# Shaping an antibody interface against a fungal VOC domain protein

The antibody covers a mixed surface on its target, a VOC domain-containing protein from Dikarya. Loops flanking a short helix offer an arginine, a lysine and exposed backbone, while nearby prolines, a tryptophan and a phenylalanine provide nonpolar patches.

Target sequence: MISGIAHINLLVPPGTLDQAHEFYGETLGLSAREVPSLQKGSLAWFDIGSSGQQVHIAFGPNADPESSRHPCFRISSAEALVTLRQKIWEHHERGDSAAPREADRPGEADSGAKGVEYPSRFFARDYAGNRLEFSL

Starting antibody Fv: VH: QVQLVQSGAEVKKPGASVKVSCKASGYEFLYFPLNWMRQAPGQGLEWMGWINPATGKKTYADKFQGRVTFTLDTSISTAYMELSRLRSDDTAVYYCARNETQDIDMGFDKWGQGTLVTVSS VL: DVVMTQSPLSLPVTLGQPASISCRSSQSLLFDGRYNYLHWYLQKPGQSPQLLIYLASNRLWGVPDRFSGSGSGTDFTLKISRVEAEDVGVYYCMQSYSVRSTFGQGTKLEIK

HC and LC mark the antibody's heavy and light chains, each numbered sequentially. All structures and effects on binding here are computational predictions, not measurements.

## 1. HC T101I/LC Y37F

HC Thr101 grazes target Ser42 and Leu43, and LC Tyr37 grazes target Ser37 and Trp45. The mutant is predicted to perform better than the starting design, and both mutations carry forward.

HC Ile101 now packs against target Leu38, LC Phe37 against target Val35, and HC Asp105 against target Ser37, although HC Asp103 loses its hydrogen bond to target Asn9. Shedding hydroxyls probably suits these nonpolar neighbours, but neither mutation can be credited alone.

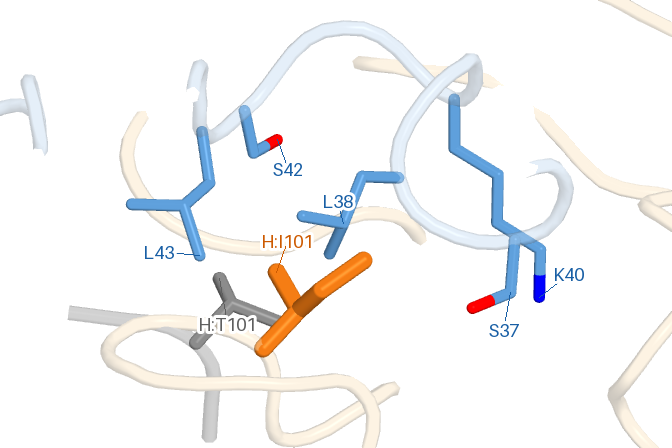
HC T101I is shown with target Ser37, Leu38, Lys40, Ser42 and Leu43 (old side chain gray, new orange, target blue). These views use one predicted model apiece and draw its polar contacts as dashes; the text goes by what most predictions agree on, which may be fewer bonds.

## 2. HC L30E/LC S101K

HC Leu30 rests on target Pro14, and LC Ser101 brushes target Lys40. Versus the best design so far, predicted binding is far weaker.

No reliable pose emerges. Glutamate may suit the proline ring poorly, and the added lysine may repel target Lys40.

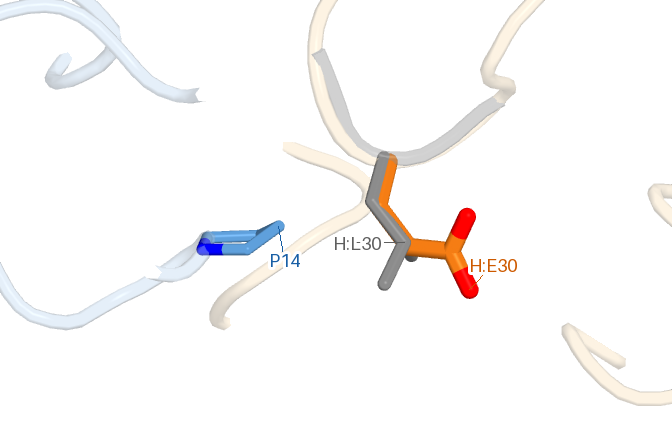
HC L30E is overlaid on the earlier pose beside target Pro14.

## 3. HC Y31W/D105Q

HC Tyr31 lies against target Pro14, Phe59, Gly60 and Pro61, while HC Asp105 touches target Ser37 and forms a salt bridge with target Lys40. With these mutations in place, modelled affinity is much lower.

The new contacts are uncertain. Tryptophan may be too bulky, and neutral glutamine cannot keep the salt bridge.

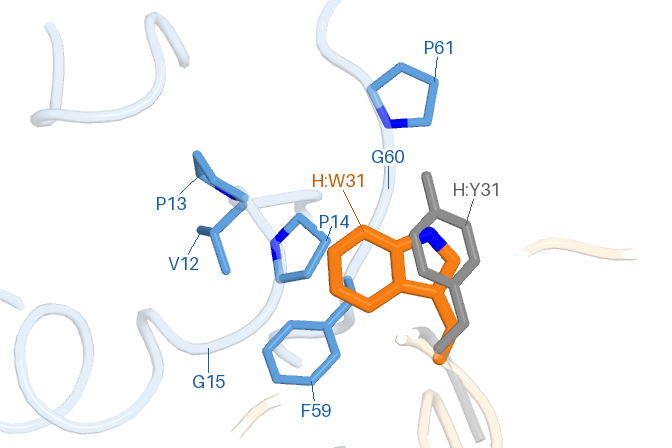
HC Y31W is overlaid on the earlier pose near target Pro14, Phe59, Gly60 and Pro61.

## 4. HC N99H/LC S96G

HC Asn99 hydrogen-bonds to target Lys40, and LC Ser96 lightly touches target Ser37. Judged against the best design so far, the predicted hold is far looser.

The complex has no dependable geometry. Histidine may fit poorly beside the lysine, or glycine may loosen its loop.

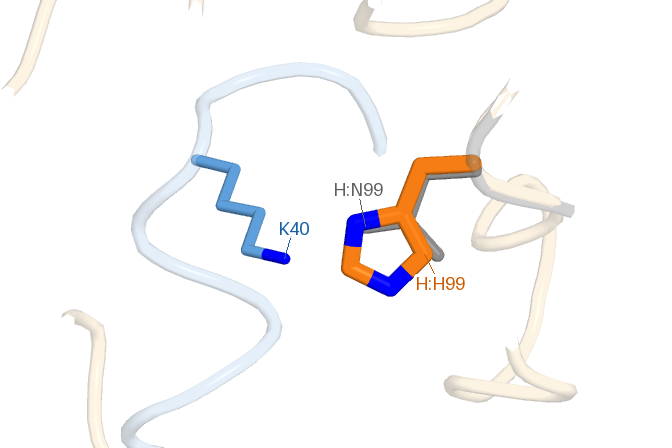
HC N99H is overlaid on the earlier pose beside target Lys40.

## 5. HC L30M/Y31N

Both original residues contact target Pro14, with HC Tyr31 also spanning target Phe59 to Pro61. Affinity is expected to decrease sharply.

No trustworthy pose results, but asparagine probably cannot replace the tyrosine's broad ring.

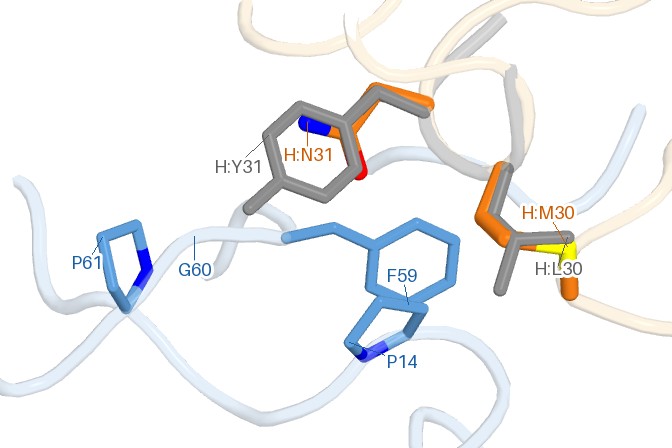
HC L30M/Y31N is overlaid on the earlier pose near target Pro14, Phe59, Gly60 and Pro61.

## 6. HC N99E/E100S/I104P

HC Asn99 bonds to target Lys40, HC Glu100 has no stable target contact, and HC Ile104 rests on target Trp45. This form is predicted to perform about on a par with the best design so far and is not kept.

HC Glu99 gains a salt bridge to target Lys40 as HC Asp105 loses its own, possibly an even trade. HC Pro104 still meets target Trp45, and HC Ser100 remains unengaged.

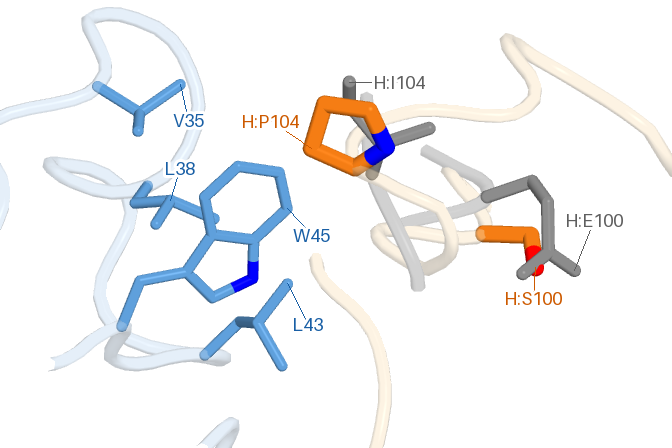
HC E100S/I104P is shown with target Val35, Leu38, Leu43 and Trp45.

## 7. HC Q102W/LC S101W

HC Gln102 hydrogen-bonds to the backbone of target Phe59, and LC Ser101 skims target Lys40. Relative to the best design so far, computed binding is much weaker.

Placement is uncertain, though either tryptophan could crowd a site that held a smaller, polar residue.

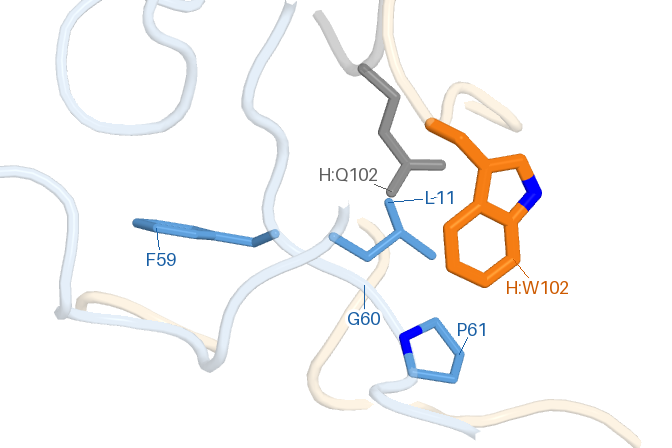
HC Q102W is shown with target Leu11, Phe59, Gly60 and Pro61.

## 8. HC W50R/D103N/LC F37T

HC Trp50 lies against target Lys40, and LC Phe37 against target Val35. HC Asp103 grazes target His7, Leu43, Trp45 and His56. Once all three change, predicted affinity is far lower.

No convincing pose appears. Arginine may repel the target lysine, and losing aromatic packing or the aspartate's charge could also matter.

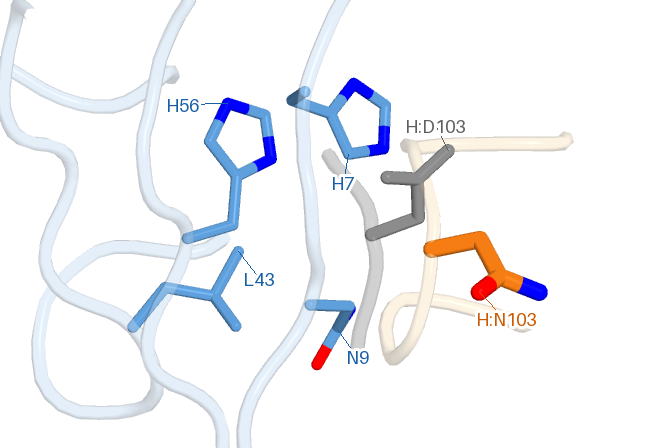
HC D103N is shown with target His7, Asn9, Leu43 and His56.

## 9. HC I101L/Q102T

HC Ile101 contacts target Leu38, while HC Gln102 bonds to target Phe59's backbone. The modelled grip is much looser than that of the best design so far.

The pose is unresolved. Leucine's different branching may disturb packing, or threonine may reshape the loop.

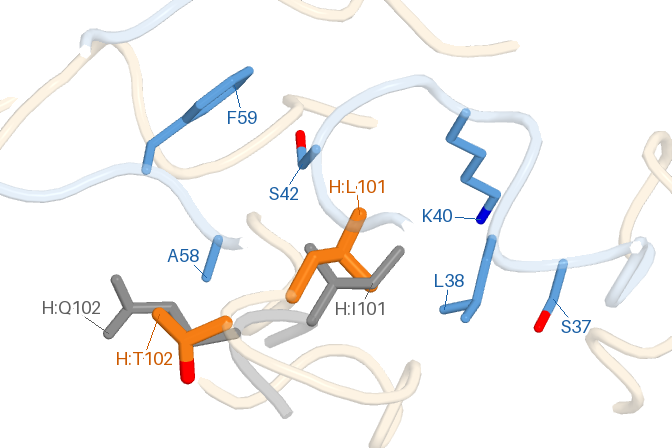
HC I101L/Q102T is overlaid on the earlier pose near target Ser37, Leu38, Lys40, Ser42, Ala58 and Phe59.

## 10. HC N99E/LC F31Y/S98N

HC Asn99 bonds to target Lys40, LC Phe31 covers target Arg33, Val35 and Pro36, and LC Ser98 has no lasting target contact. Affinity is predicted to increase, and all three mutations carry forward.

LC Tyr31 hydrogen-bonds to target Glu34's backbone while still covering target Val35 and Pro36. LC Asn98 brushes target Pro36 and Ser37. HC Glu99 takes over the salt bridge to target Lys40 from HC Asp105, which also leaves target Ser37. That salt bridge exchange brings no net gain in design 6, so the tyrosine hydroxyl is a plausible contributor, though it is never tested alone.

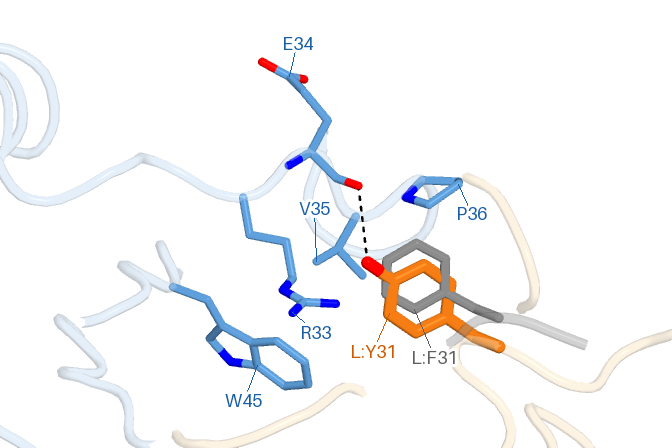
LC F31Y is shown with target Arg33, Glu34, Val35, Pro36 and Trp45.

## 11. HC P33Q/D103S

HC Pro33 sits against target Lys40 and Ser42. HC Asp103 now hydrogen-bonds to target His7, Asn9 and His56, and through its backbone to target Trp45. This form is predicted to perform far worse than the best design so far.

Its contacts cannot be assigned reliably. Serine may be too short for the polar network, and glutamine may not fit the proline's space.

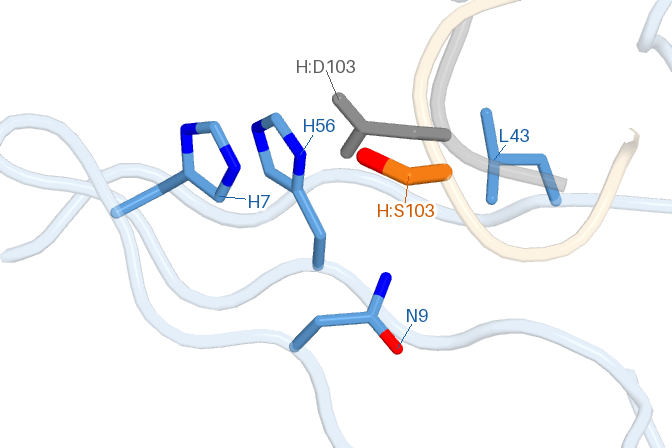
HC D103S is shown with target His7, Asn9, Leu43 and His56.

## 12. HC I104T/LC Y31K

HC Ile104 meets target Trp45, and LC Tyr31 engages target Glu34 to Pro36. Compared with the best design so far, expected binding is far weaker.

No clear pose forms. Both replacements are less hydrophobic and probably suit these surfaces less well.

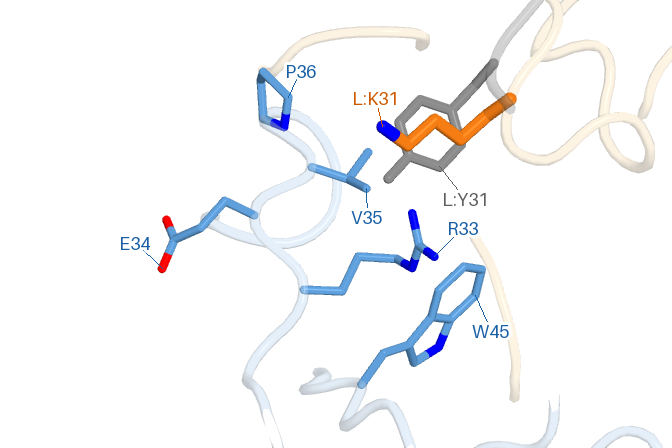
LC Y31K is shown with target Arg33, Glu34, Val35, Pro36 and Trp45.

## 13. HC L30F/LC F37L

HC Leu30 touches target Pro14, and LC Phe37 now rests on target Ser37. With both mutated, computed affinity is much lower.

HC Phe30 keeps the proline contact, but LC Leu37 scarcely reaches the serine. HC Gln102 loses its bond to target Phe59, and LC Tyr97 its packing against target Pro36. The size changes may shift the wider interface.

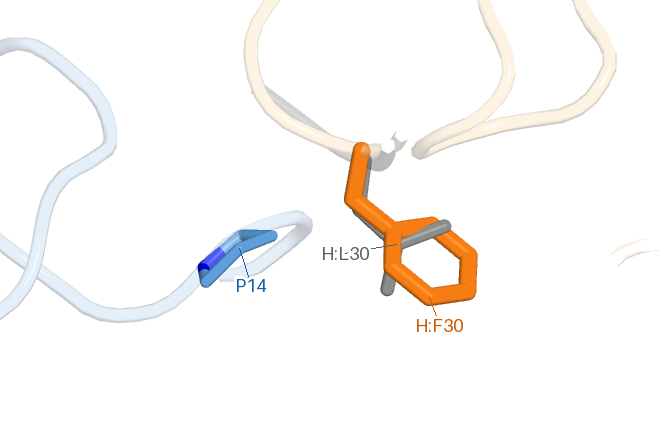
HC L30F is shown beside target Pro14.

## 14. HC E99Y/Q102Y

HC Glu99 pairs with target Lys40, while HC Gln102 hydrogen-bonds to target Asn9 and Phe59. Set against the best design so far, the predicted hold is far looser.

The pose is unreliable, but tyrosine cannot preserve the salt bridge, and two new rings may overcrowd the loop.

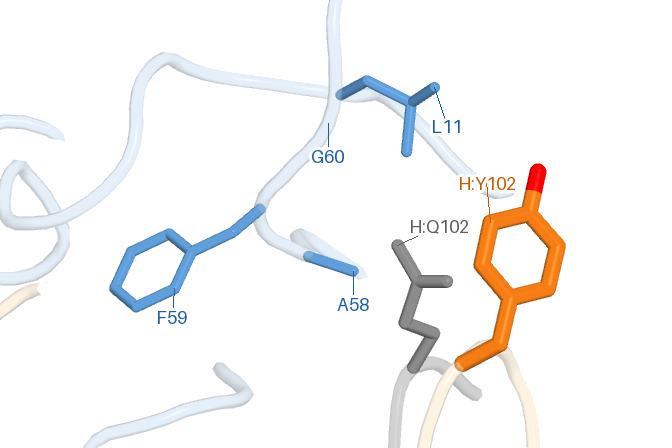
HC Q102Y is shown with target Leu11, Ala58, Phe59 and Gly60.

## 15. HC F29I/E100S

Neither HC Phe29 nor HC Glu100 consistently touches the target. Affinity is expected to increase, and both mutations are kept.

The new residues also lack stable target contacts. HC Ile101 shifts from target Leu38 to Leu43, and HC Gln102 loses its bond to target Phe59. These contacts do not explain the gain, which may reflect altered loop shape.

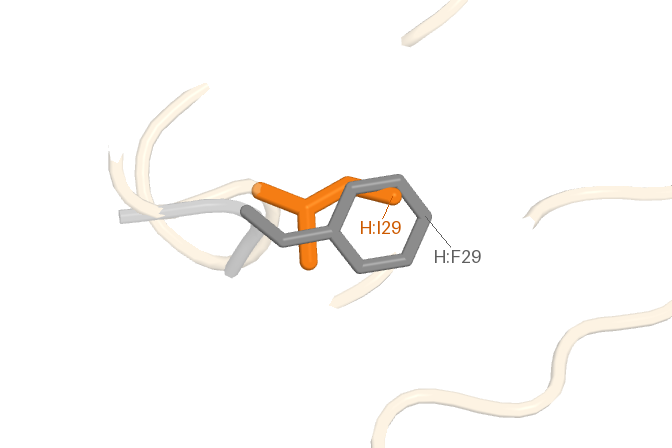
HC F29I is shown with no target residue close enough to draw.

## 16. HC Y31H/LC Y31E

HC Tyr31 covers target Pro14 and Phe59 to Pro61, while LC Tyr31 engages target Glu34 to Pro36. This form is predicted to perform far worse than the best design so far.

HC His31 retains only target Phe59 and Gly60, and LC Glu31 only target Val35. Losing the proline packing and the backbone hydrogen bond apparently outweighs contacts gained by HC Gln102, HC Asp103 and LC Phe37.

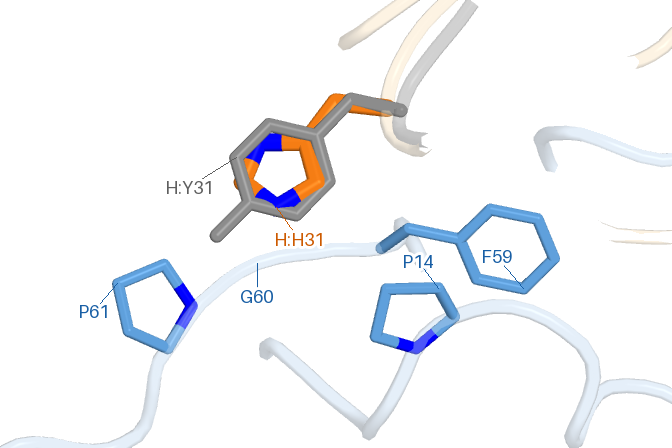
HC Y31H is shown with target Pro14, Phe59, Gly60 and Pro61.

## What this target wants

Design 15 is the overall best, combining HC F29I/N99E/E100S/T101I with LC F31Y/Y37F/S98N. It is predicted to bind far better than the start, with moderate confidence in its interface.

Final sequence: VH: QVQLVQSGAEVKKPGASVKVSCKASGYEILYFPLNWMRQAPGQGLEWMGWINPATGKKTYADKFQGRVTFTLDTSISTAYMELSRLRSDDTAVYYCARESIQDIDMGFDKWGQGTLVTVSS VL: DVVMTQSPLSLPVTLGQPASISCRSSQSLLYDGRYNFLHWYLQKPGQSPQLLIYLASNRLWGVPDRFSGSGSGTDFTLKISRVEAEDVGVYYCMQSYNVRSTFGQGTKLEIK

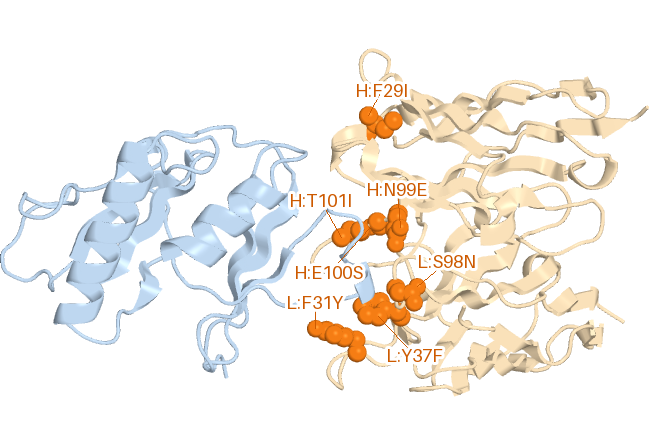
The whole final complex shows the target in pale blue, the antibody in pale orange and the mutated side chains as orange spheres.

The predictions favor tyrosine at both HC 31 and LC 31, covering proline-containing patches, with the LC tyrosine also bonding to target backbone. They favor surrounding target Lys40 with packing from HC Pro33 and Trp50 and a polar partner at HC 99, glutamate in the best design.

Nonpolar HC Leu30, HC Ile101, HC Ile104 and LC Phe37 supply further packing, though proline appears tolerable at HC 104. HC Asp103 serves the polar site around target Asn9 and His56, while LC Asp32, never varied, pairs with target Arg33.

The predictions disfavor positive charges near target Lys40, large aromatics at HC 102, and shrinking or charging the interface's aromatic residues. Because every design changes several positions, these individual preferences remain inferences.